The target is an FHA domain protein from Streptosporangiales.

Target sequence, whose residues carry no prefix below: MNEVGRGGARWRAIVGADPAYYQYMVDQGMLDPERIVFPVGLRRRGVPLEGERVRVGRGNRARGLVPEIDLGGTGGDPAVSQIHAVLLARPGGTWVLIDPGSTNGTTINGTADPIGRDVAVPLNDGDRIYLGAWTVIILQKGWSR

Starting antibody Fv, with heavy (H:) and light (L:) chains each numbered sequentially: VH: QVQLVQSGGGVVQPGRSLKLSCLASGYTFKRYIMNWVKQRPGRGLEWIGRIAAKNDKTHYNQDFKDRFTISRDKSKNTLYLQMNSLRPEDTAVYYCARQDMDFLGDWGQGTLVTVSS VL: DIQMTQSPSTLSASVGDRVTITCKASENIDTELSWYQQKPGKAPKLLIYGASFLYTGVPSRFSGSGSGTDFTLTISSLQPDDFATYYCGQAYFYYFTFGQGTKVEVK

Here is the predicted structure of the unmutated complex.
Amino acid sequence: MNEVGRGGARWRAIVGADPAYYQYMVDQGMLDPERIVFPVGLRRRGVPLEGERVRVGRGNRARGLVPEIDLGGTGGDPAVSQIHAVLLARPGGTWVLIDPGSTNGTTINGTADPIGRDVAVPLNDGDRIYLGAWTVIILQKGWSR
Amino acid sequence: QVQLVQSGGGVVQPGRSLKLSCLASGYTFKRYIMNWVKQRPGRGLEWIGRIAAKNDKTHYNQDFKDRFTISRDKSKNTLYLQMNSLRPEDTAVYYCARQDMDFLGDWGQGTLVTVSS
Amino acid sequence: DIQMTQSPSTLSASVGDRVTITCKASENIDTELSWYQQKPGKAPKLLIYGASFLYTGVPSRFSGSGSGTDFTLTISSLQPDDFATYYCGQAYFYYFTFGQGTKVEVK
């Protein structure tokens, strides 16, 4: 019985659509609810955070760019950049969030100010990353198997 | 640092109008939703309404929407509350506030309006 | 409209006490609950958002918990600066509604 482990706890990202965030974006005047409809019935999905880098975005299928957290294609978020955000592993098994210059910005935990471009933001268990028209990514630490 | 400086209050007779101002600084005013909140003396907080960041669309508490109008001048970084047909129950302190996603992170100092018959 | 009910309405306490204030929503609001502090003649000040996140600059003696309909604000060791009125608030469905307030006063 062999287990190849790293220091620190395992993490995953729970990806879904958040109705409060969607309504906030409508109330901001950033999207027209007649043109961008909230995806009722979209199921949450878990994505293990593995390796050194996890890219988040809608990608570019024509150029073969497929982010590890893919928010493009059918049922994707139309207000998400090709590479909207990046999660980077740090020594000790923690993760940071970086927005490399997304069009619409990235916010965390419901505060209105976007995170700074290329600024490393440490992530904690239960943190909520908001991006696009309705996308939330919830960080979960200590998730196993 | 976010600052919201309010003005325009005072004593008015019932049936008259008053326009409150809220001058914003320390952030990009046009990119944020702004709100007005009412507090009657010795009472709790009551939301009046808000104005959207991009298109200036407004939404109101039903109790206020026929007499109160929210507007802003993005070139002057100023939010307004126009109050018409004032009644004695409109006597209150009025706050402007900058909205985060679903809470009010920054508040003005408040403006007292007194409607005396 | 979602109604927010706080208890108690008034609470007498001494410096060093653990203080607990509750807020009940008339409908499920998930974790979209905020707590505000207000001193006489001053504007409300945000303490807690998302039921449990401390706002910038708020002392760690303040904490929040709960989800669904039942929420709690706790002050682990009351300080002289903490005598004030506390409000919960929510905006889950377009409208901000607030609790009626809890006054924390000197015993």
């Amino acid at each position: 019985m062999n287990e190849v482990g790293r220091g620190g706890a395992r993490w995953r990202a729970i990806v879904g659509a958040d109705p409060a965030y969607y309504q906030y974006m409508v109330d901001q005047g950033m999207l027209d609810p007649e043109r961008i409809v909230f995806p009722v019935g979209l199921r949450r999905r878990g994505v293990p955070l593995e390796g050194e880098r996890v890219r988040v975005g809608r990608g570019n299928r024509a150029r073969g760019l497929v982010p590890e957290i893919d928010l493009g294609g059918t049922g994707g978020d139309p207000a998400v950049s090709q590479i909207h955000a990046v999660l980077l592993a740090r020594p000790g098994g923690t993760w940071v969030l970086i927005d490399p210059g997304s069009t619409n910005g990235t916010t965390i935990n419901g505060t209105a100010d976007p995170i700074g471009r290329d600024v490393a933001v440490p992530l904690n268990d239960g943190d909520r990353i908001y991006l696009g028209a309705w996308t939330v990514i919830i960080l979960q630490k200590g998730w196993s198997r | 640092q976010v600052q919201l400086v309010q003005s325009g209050g005072g004593v008015v007779q019932p049936g008259r109008s008053l326009k409150l101002s809220c001058l914003a600084s320390g952030y990009t005013f046009k990119r944020y939703i702004m709100n007005w909140v009412k507090q009657r003396p010795g009472r709790g907080l009551e939301w009046i309404g808000r104005i959207a960041a991009k298109n200036d669309k407004t939404h109101y508490n039903q109790d206020f929407k026929d007499r109160f109008t929210i507007s802003r001048d993005k070139s002057k970084n100023t939010l307004y509350l126009q109050m018409n047909s004032l009644r004695p129950e409109d006597t209150a302190v009025y706050y402007c506030a900058r909205q985060d996603m679903d809470f009010l992170g920054d508040w003005g100092q408040g403006t007292l309006v007194t409607v005396s018959s | 409209d979602i109604q927010m009910t706080q208890s108690p309405s008034t609470l007498s306490a001494s410096v060093g006490d653990r203080v607990t204030i509750t807020c009940k929503a008339s409908e499920n609001i998930d974790t979209e609950l905020s707590w505000y502090q207000q001193k006489p003649g001053k504007a409300p000040k945000l303490l807690i958002y998302g039921a449990s996140f401390l706002y910038t600059g708020v002392p760690s003696r303040f904490s929040g918990s709960g989800s669904g309909t039942d929420f709690t604000l706790t002050i682990s060791s009351l300080q002289p600066d903490d005598f004030a009125t506390y409000y919960c608030g929510q905006a889950y469905f377009y409208y901000f509604t607030f609790g009626q307030g809890t006054k924390v006063e000197v015993k």

Nothing here is measured in a lab, and every structure and outcome is a computer prediction.

## Candidate 1: H:N55I/H59W/F103Y

What do three heavy-chain substitutions do together? In CDR-H2, H:Asn55 grazes Gly29 and H:His59 grazes Asp27. In CDR-H3, H:Phe103 packs against Gly110 and Thr111.

Prediction: Binding is greatly reduced. No reliable pose emerges, so the contacts cannot show which substitution is responsible.

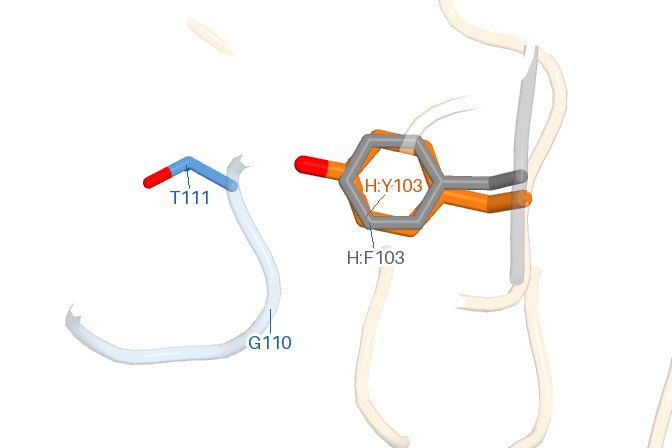
H:F103Y beside Gly110 and Thr111, with the old side chain gray, the new one orange and target residues blue. The close-ups each come from a single predicted structure, whose polar contacts are dashed; only those that persist from model to model count as bonds in the text.

## Candidate 2: H:K54T/N55R

What if CDR-H2's positive charge moves along one position? H:Lys54 lies against Gly29 and shares a backbone hydrogen bond with Gln28, while H:Asn55 brushes Gly29.

Prediction: Binding drops sharply. The pose is again too uncertain to explain why, and the starting design stays.

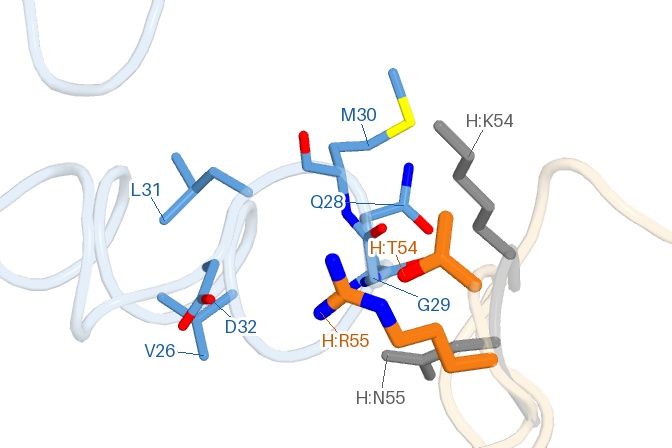
H:K54T/N55R laid onto the earlier pose, near Gln28, Gly29 and Met30.

## Candidate 3: H:D102F

What does an aromatic ring do in the middle of CDR-H3? H:Asp102 has no lasting target contact.

Prediction: Binding is greatly improved, making this the working design. H:Phe102 packs on Ala20, and new hydrogen bonds link H:Arg31 to Gln28 and L:Glu32 to Tyr130. A nonpolar side chain probably suits the surface around Ala20 better than a carboxylate, which is costly to strip of water.

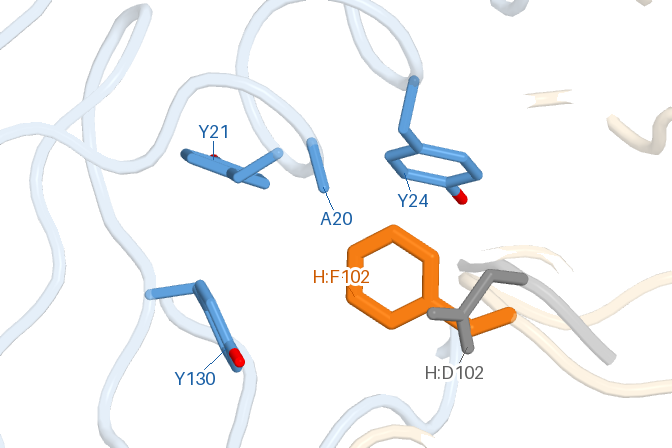
H:D102F with Ala20, Tyr21, Tyr24 and Tyr130.

## Candidate 4: L:T31V

What happens when a methyl replaces a hydroxyl in CDR-L1? L:Thr31 hydrogen-bonds to Arg128.

Prediction: Binding is unchanged, and the substitution is set aside. Valine packs on Arg128 instead, apparently an even trade.

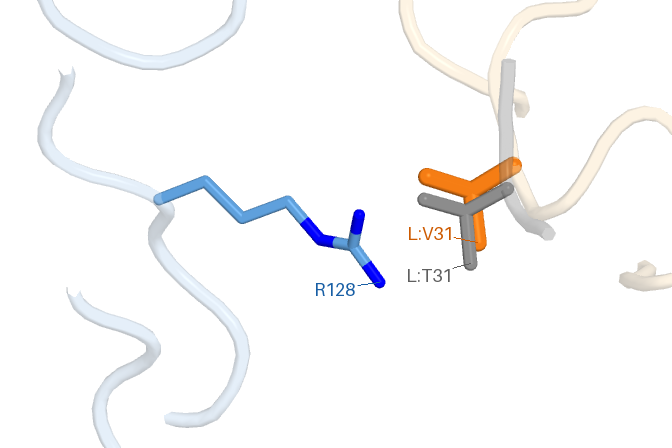
L:T31V beside Arg128.

## Candidate 5: H:D100Q/L:T31V

How does that valine fare alongside a CDR-H3 substitution? H:Asp100 packs on Thr111 and Ala112 and hydrogen-bonds to the Ala112 backbone. L:Thr31 still bonds to Arg128.

Prediction: Binding is improved, and both substitutions join the working design. H:Gln100 keeps the same contacts, L:Val31 packs on Arg128, H:Met101 gains Thr111 and H:Phe102 gains Tyr130. Since valine alone was neutral, glutamine is the likelier cause, perhaps by removing a negative charge near Asp113.

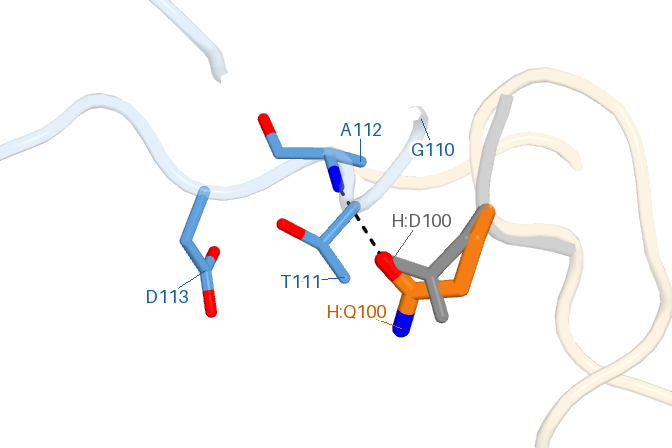
H:D100Q with Gly110, Thr111, Ala112 and Asp113.

## Candidate 6: H:F102V/L:F53L

Can aliphatic side chains stand in for two rings? H:Phe102 now contacts Ala20, Tyr21 and Tyr130, while L:Phe53 in CDR-L2 rests on Asn109.

Prediction: Binding holds level, and neither is kept. Leucine still packs on Asn109, but valine only skims Ala20. The earlier gain at H:102 may therefore owe more to losing aspartate than to adding a ring.

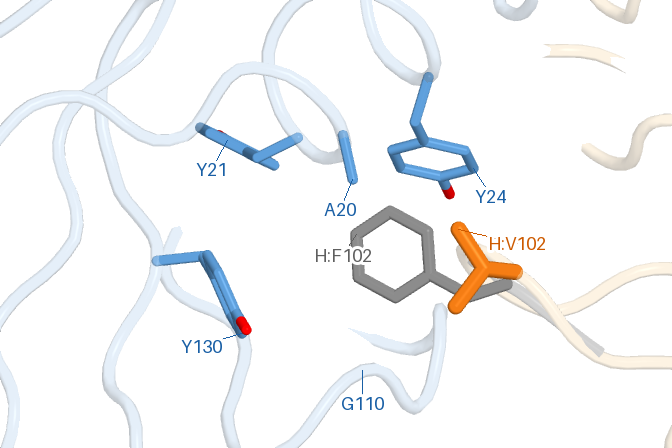
H:F102V with Ala20, Tyr21, Tyr24 and Tyr130.

## Candidate 7: H:N55L/L:F53I

What about branched hydrocarbons in CDR-H2 and CDR-L2? H:Asn55 lightly touches Gly29, and L:Phe53 packs on Asn109.

Prediction: Binding is essentially unchanged, so the working design stands. Leucine finds no consistent contact, while isoleucine keeps Asn109. Losing H:Asn55 is thus unlikely to explain the first two candidates by itself.

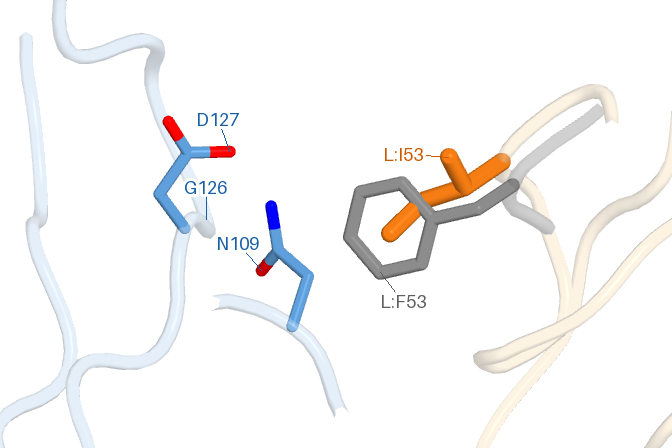
L:F53I with Asn109, Gly126 and Asp127.

## Candidate 8: H:M101I/L:E32Q/L:Y92R

What follows from changing three loops at once? H:Met101 sits among Tyr21, Tyr24, Gly110, Thr111, Ala112 and Tyr130, with a backbone hydrogen bond to Gly110. L:Glu32 bonds to Tyr130, and L:Tyr92 in CDR-L3 packs on Ala20.

Prediction: Binding improves, and all three carry forward. Isoleucine trades Tyr130 for Thr107 and keeps the backbone bond. L:Gln32 and L:Arg92 make only glancing contacts. L:Tyr94 gains Tyr24 and Asp27, while H:Lys54 loses its bond to Gln28. Better packing or less negative charge near Asp18 could explain the gain, but no substitution is isolated.

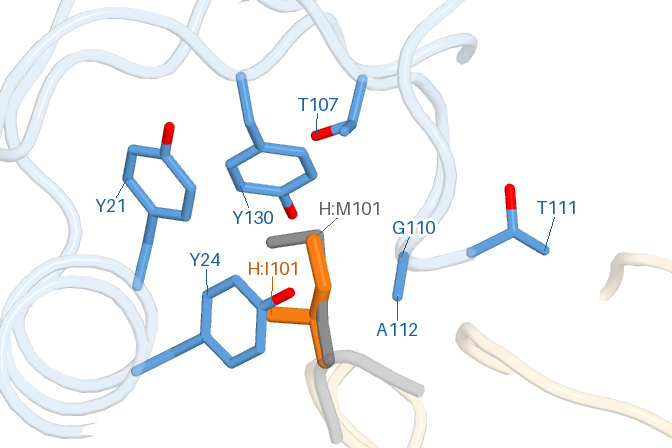
H:M101I with Tyr21, Tyr24, Thr107, Gly110 and Tyr130.

## Candidate 9: H:Y32F/R50N

How much do two polar groups matter? H:Tyr32 in CDR-H1 hydrogen-bonds to Asp113. H:Arg50 in CDR-H2, originally salt-bridged to Asp27, now hardly reaches it.

Prediction: Binding is reduced, and both are dropped. Phenylalanine packs on Ala112 but lacks the hydroxyl for Asp113, asparagine makes no stable contact, and L:Tyr94 loses Tyr24. The missing hydrogen bond or the missing charge near Asp27 could be responsible.

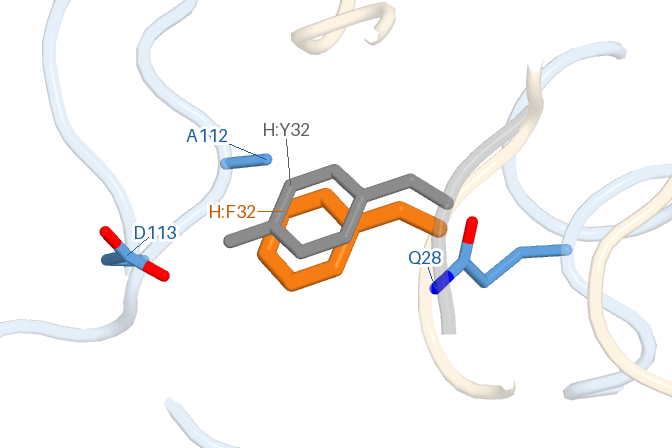
H:Y32F with Gln28, Ala112 and Asp113.

## Candidate 10: H:A53V/L:Y49F

What if two contacts become more hydrophobic? H:Ala53 in CDR-H2 packs on Gln28 and shares a backbone hydrogen bond with Asp27. Framework residue L:Tyr49 lies against Asn109 and Thr111.

Prediction: Binding stays about the same, and neither is adopted. Both positions keep their contacts, suggesting that the extra bulk fits and this hydroxyl is dispensable. New bonds from H:Lys54 and H:His59 to Asp27 bring no evident benefit.

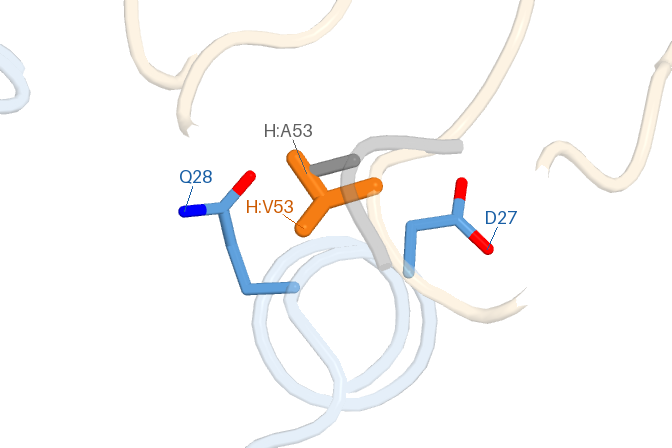
H:A53V with Asp27 and Gln28.

## Candidate 11: L:F53N

How does a polar partner suit Asn109? L:Phe53 currently packs against it.

Prediction: Binding is unchanged, so phenylalanine stays. Asparagine keeps the packing and adds a hydrogen bond, which may only replace one with water.

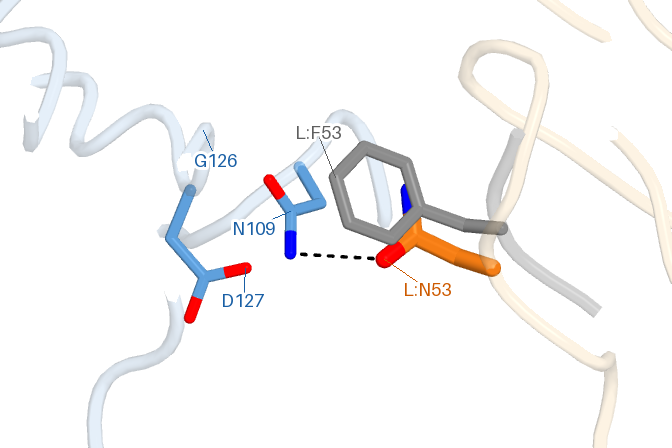
L:F53N with Asn109, Gly126 and Asp127.

## Candidate 12: H:F103E

What does a charge do at H:103? The phenylalanine there covers Gly110 and Thr111.

Prediction: Binding is greatly reduced, and the working design stands. Glutamate scarcely reaches either residue, H:Ile101 loses Thr107 and H:Ile33 loses Gln28. Glycine leaves its backbone exposed, a surface that a flat, nonpolar ring probably covers much better than a flexible carboxylate.

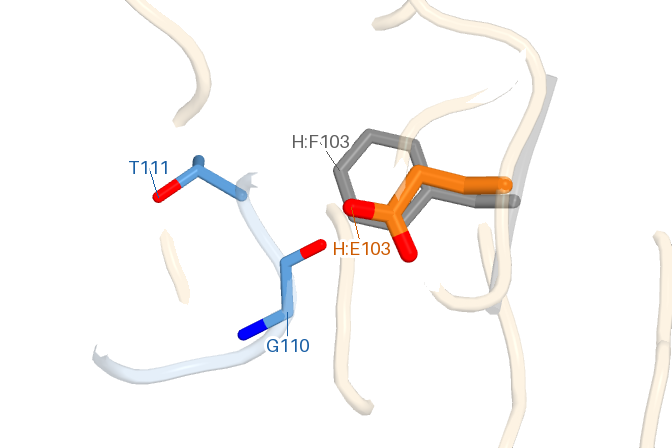
H:F103E beside Gly110 and Thr111.

## Candidate 13: H:A53P/H:I101F/L:V31T

How do a proline, a ring and a restored threonine combine? H:Ala53 bonds to the Asp27 backbone and packs on Gln28. H:Ile101 nestles between Tyr21, Tyr24 and the Thr107–Ala112 stretch, and L:Val31 packs on Arg128.

Prediction: Binding falls steeply, and none is kept. Proline, lacking a backbone NH, loses the Asp27 bond. H:Phe101 gives up Thr107, Thr111 and Ala112 for Ala20 and Tyr130, while H:Phe102 loses Tyr21 and Tyr130, which suggests crowding. Threonine only brushes Arg128. The first two are likelier causes, but cannot be separated.

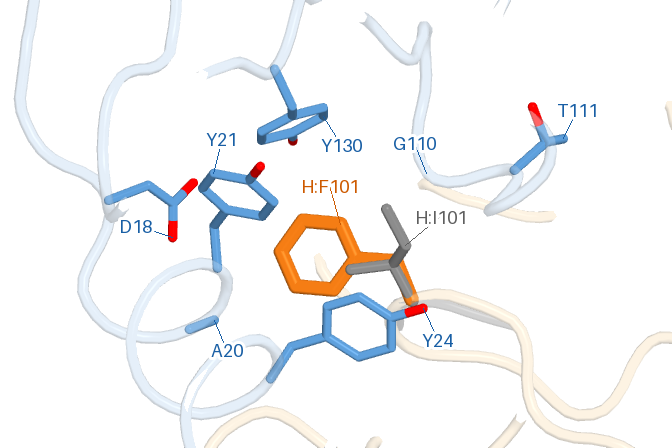
H:I101F with Ala20, Tyr21, Tyr24, Gly110 and Tyr130.

## Candidate 14: H:R31K/F103I

What if charge and hydrophobicity stay but shapes change? H:Arg31 in CDR-H1 makes a backbone hydrogen bond to Gln28, and H:Phe103 packs on Gly110 and Thr111.

Prediction: Binding is much reduced, so both are discarded. Lysine keeps the bond, but isoleucine makes only faint contact and H:Tyr32 loses Asp113. Though not isolated here, the change at H:103 echoes the glutamate result, suggesting that ring shape matters.

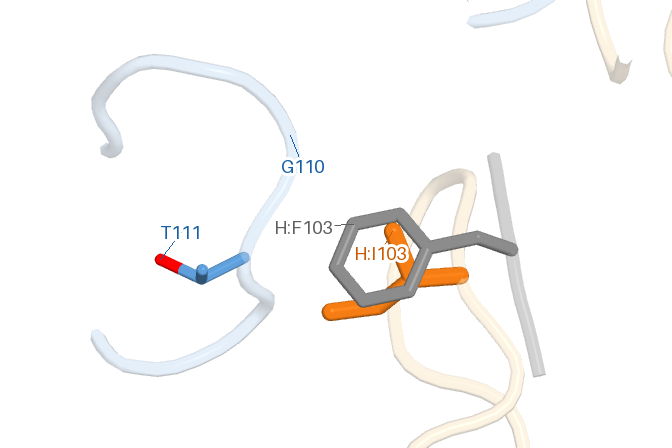
H:F103I beside Gly110 and Thr111.

## Candidate 15: L:F53L

What does this leucine do on its own? L:Phe53 still rests on Asn109.

Prediction: Binding shows no real change, and the substitution is left out. Leucine keeps the contact, which seems undemanding about side-chain chemistry.

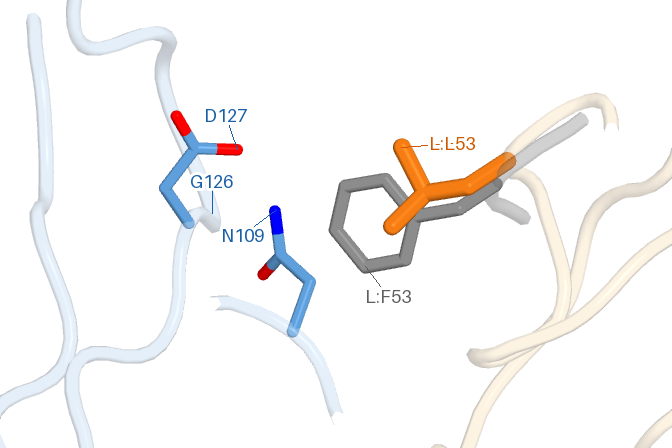
L:F53L with Asn109, Gly126 and Asp127.

## What this target wants

The best design is candidate 8, carrying H:D100Q/M101I/D102F and L:T31V/E32Q/Y92R. Its modelled interface is confident, and its predicted binding is greatly improved over the start.

Final sequence: VH: QVQLVQSGGGVVQPGRSLKLSCLASGYTFKRYIMNWVKQRPGRGLEWIGRIAAKNDKTHYNQDFKDRFTISRDKSKNTLYLQMNSLRPEDTAVYYCARQQIFFLGDWGQGTLVTVSS VL: DIQMTQSPSTLSASVGDRVTITCKASENIDVQLSWYQQKPGKAPKLLIYGASFLYTGVPSRFSGSGSGTDFTLTISSLQPDDFATYYCGQARFYYFTFGQGTKVEVK

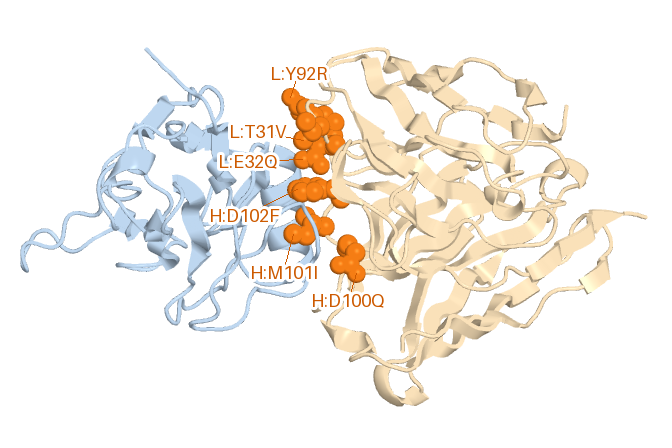
The final complex, with the target pale blue, the binder pale orange and substituted side chains as orange spheres.

The predictions favor an interface built around a largely nonpolar CDR-H3. That means neutral glutamine at H:100 against Ala112, an aliphatic side chain at H:101 between Tyr21, Tyr24 and Gly110, a hydrophobic one at H:102 by Ala20, and phenylalanine at H:103 over Gly110 and Thr111.

Around this core, the favored design keeps the H:Tyr32 hydroxyl on Asp113 and the H:53 backbone bond to Asp27. H:Ile33 and L:Tyr94 pack on the helix bearing Tyr24 and Asp27, and L:Asp30 forms salt bridges with Arg44 and Arg128. L:53 accepts polar and nonpolar side chains alike.

The predictions argue against acidic residues at H:102 and H:103, and probably H:100. Proline at H:53, a ring at H:101, other replacements of H:Phe103 and H:K54T/N55R also warrant caution, though each was tested only in combination.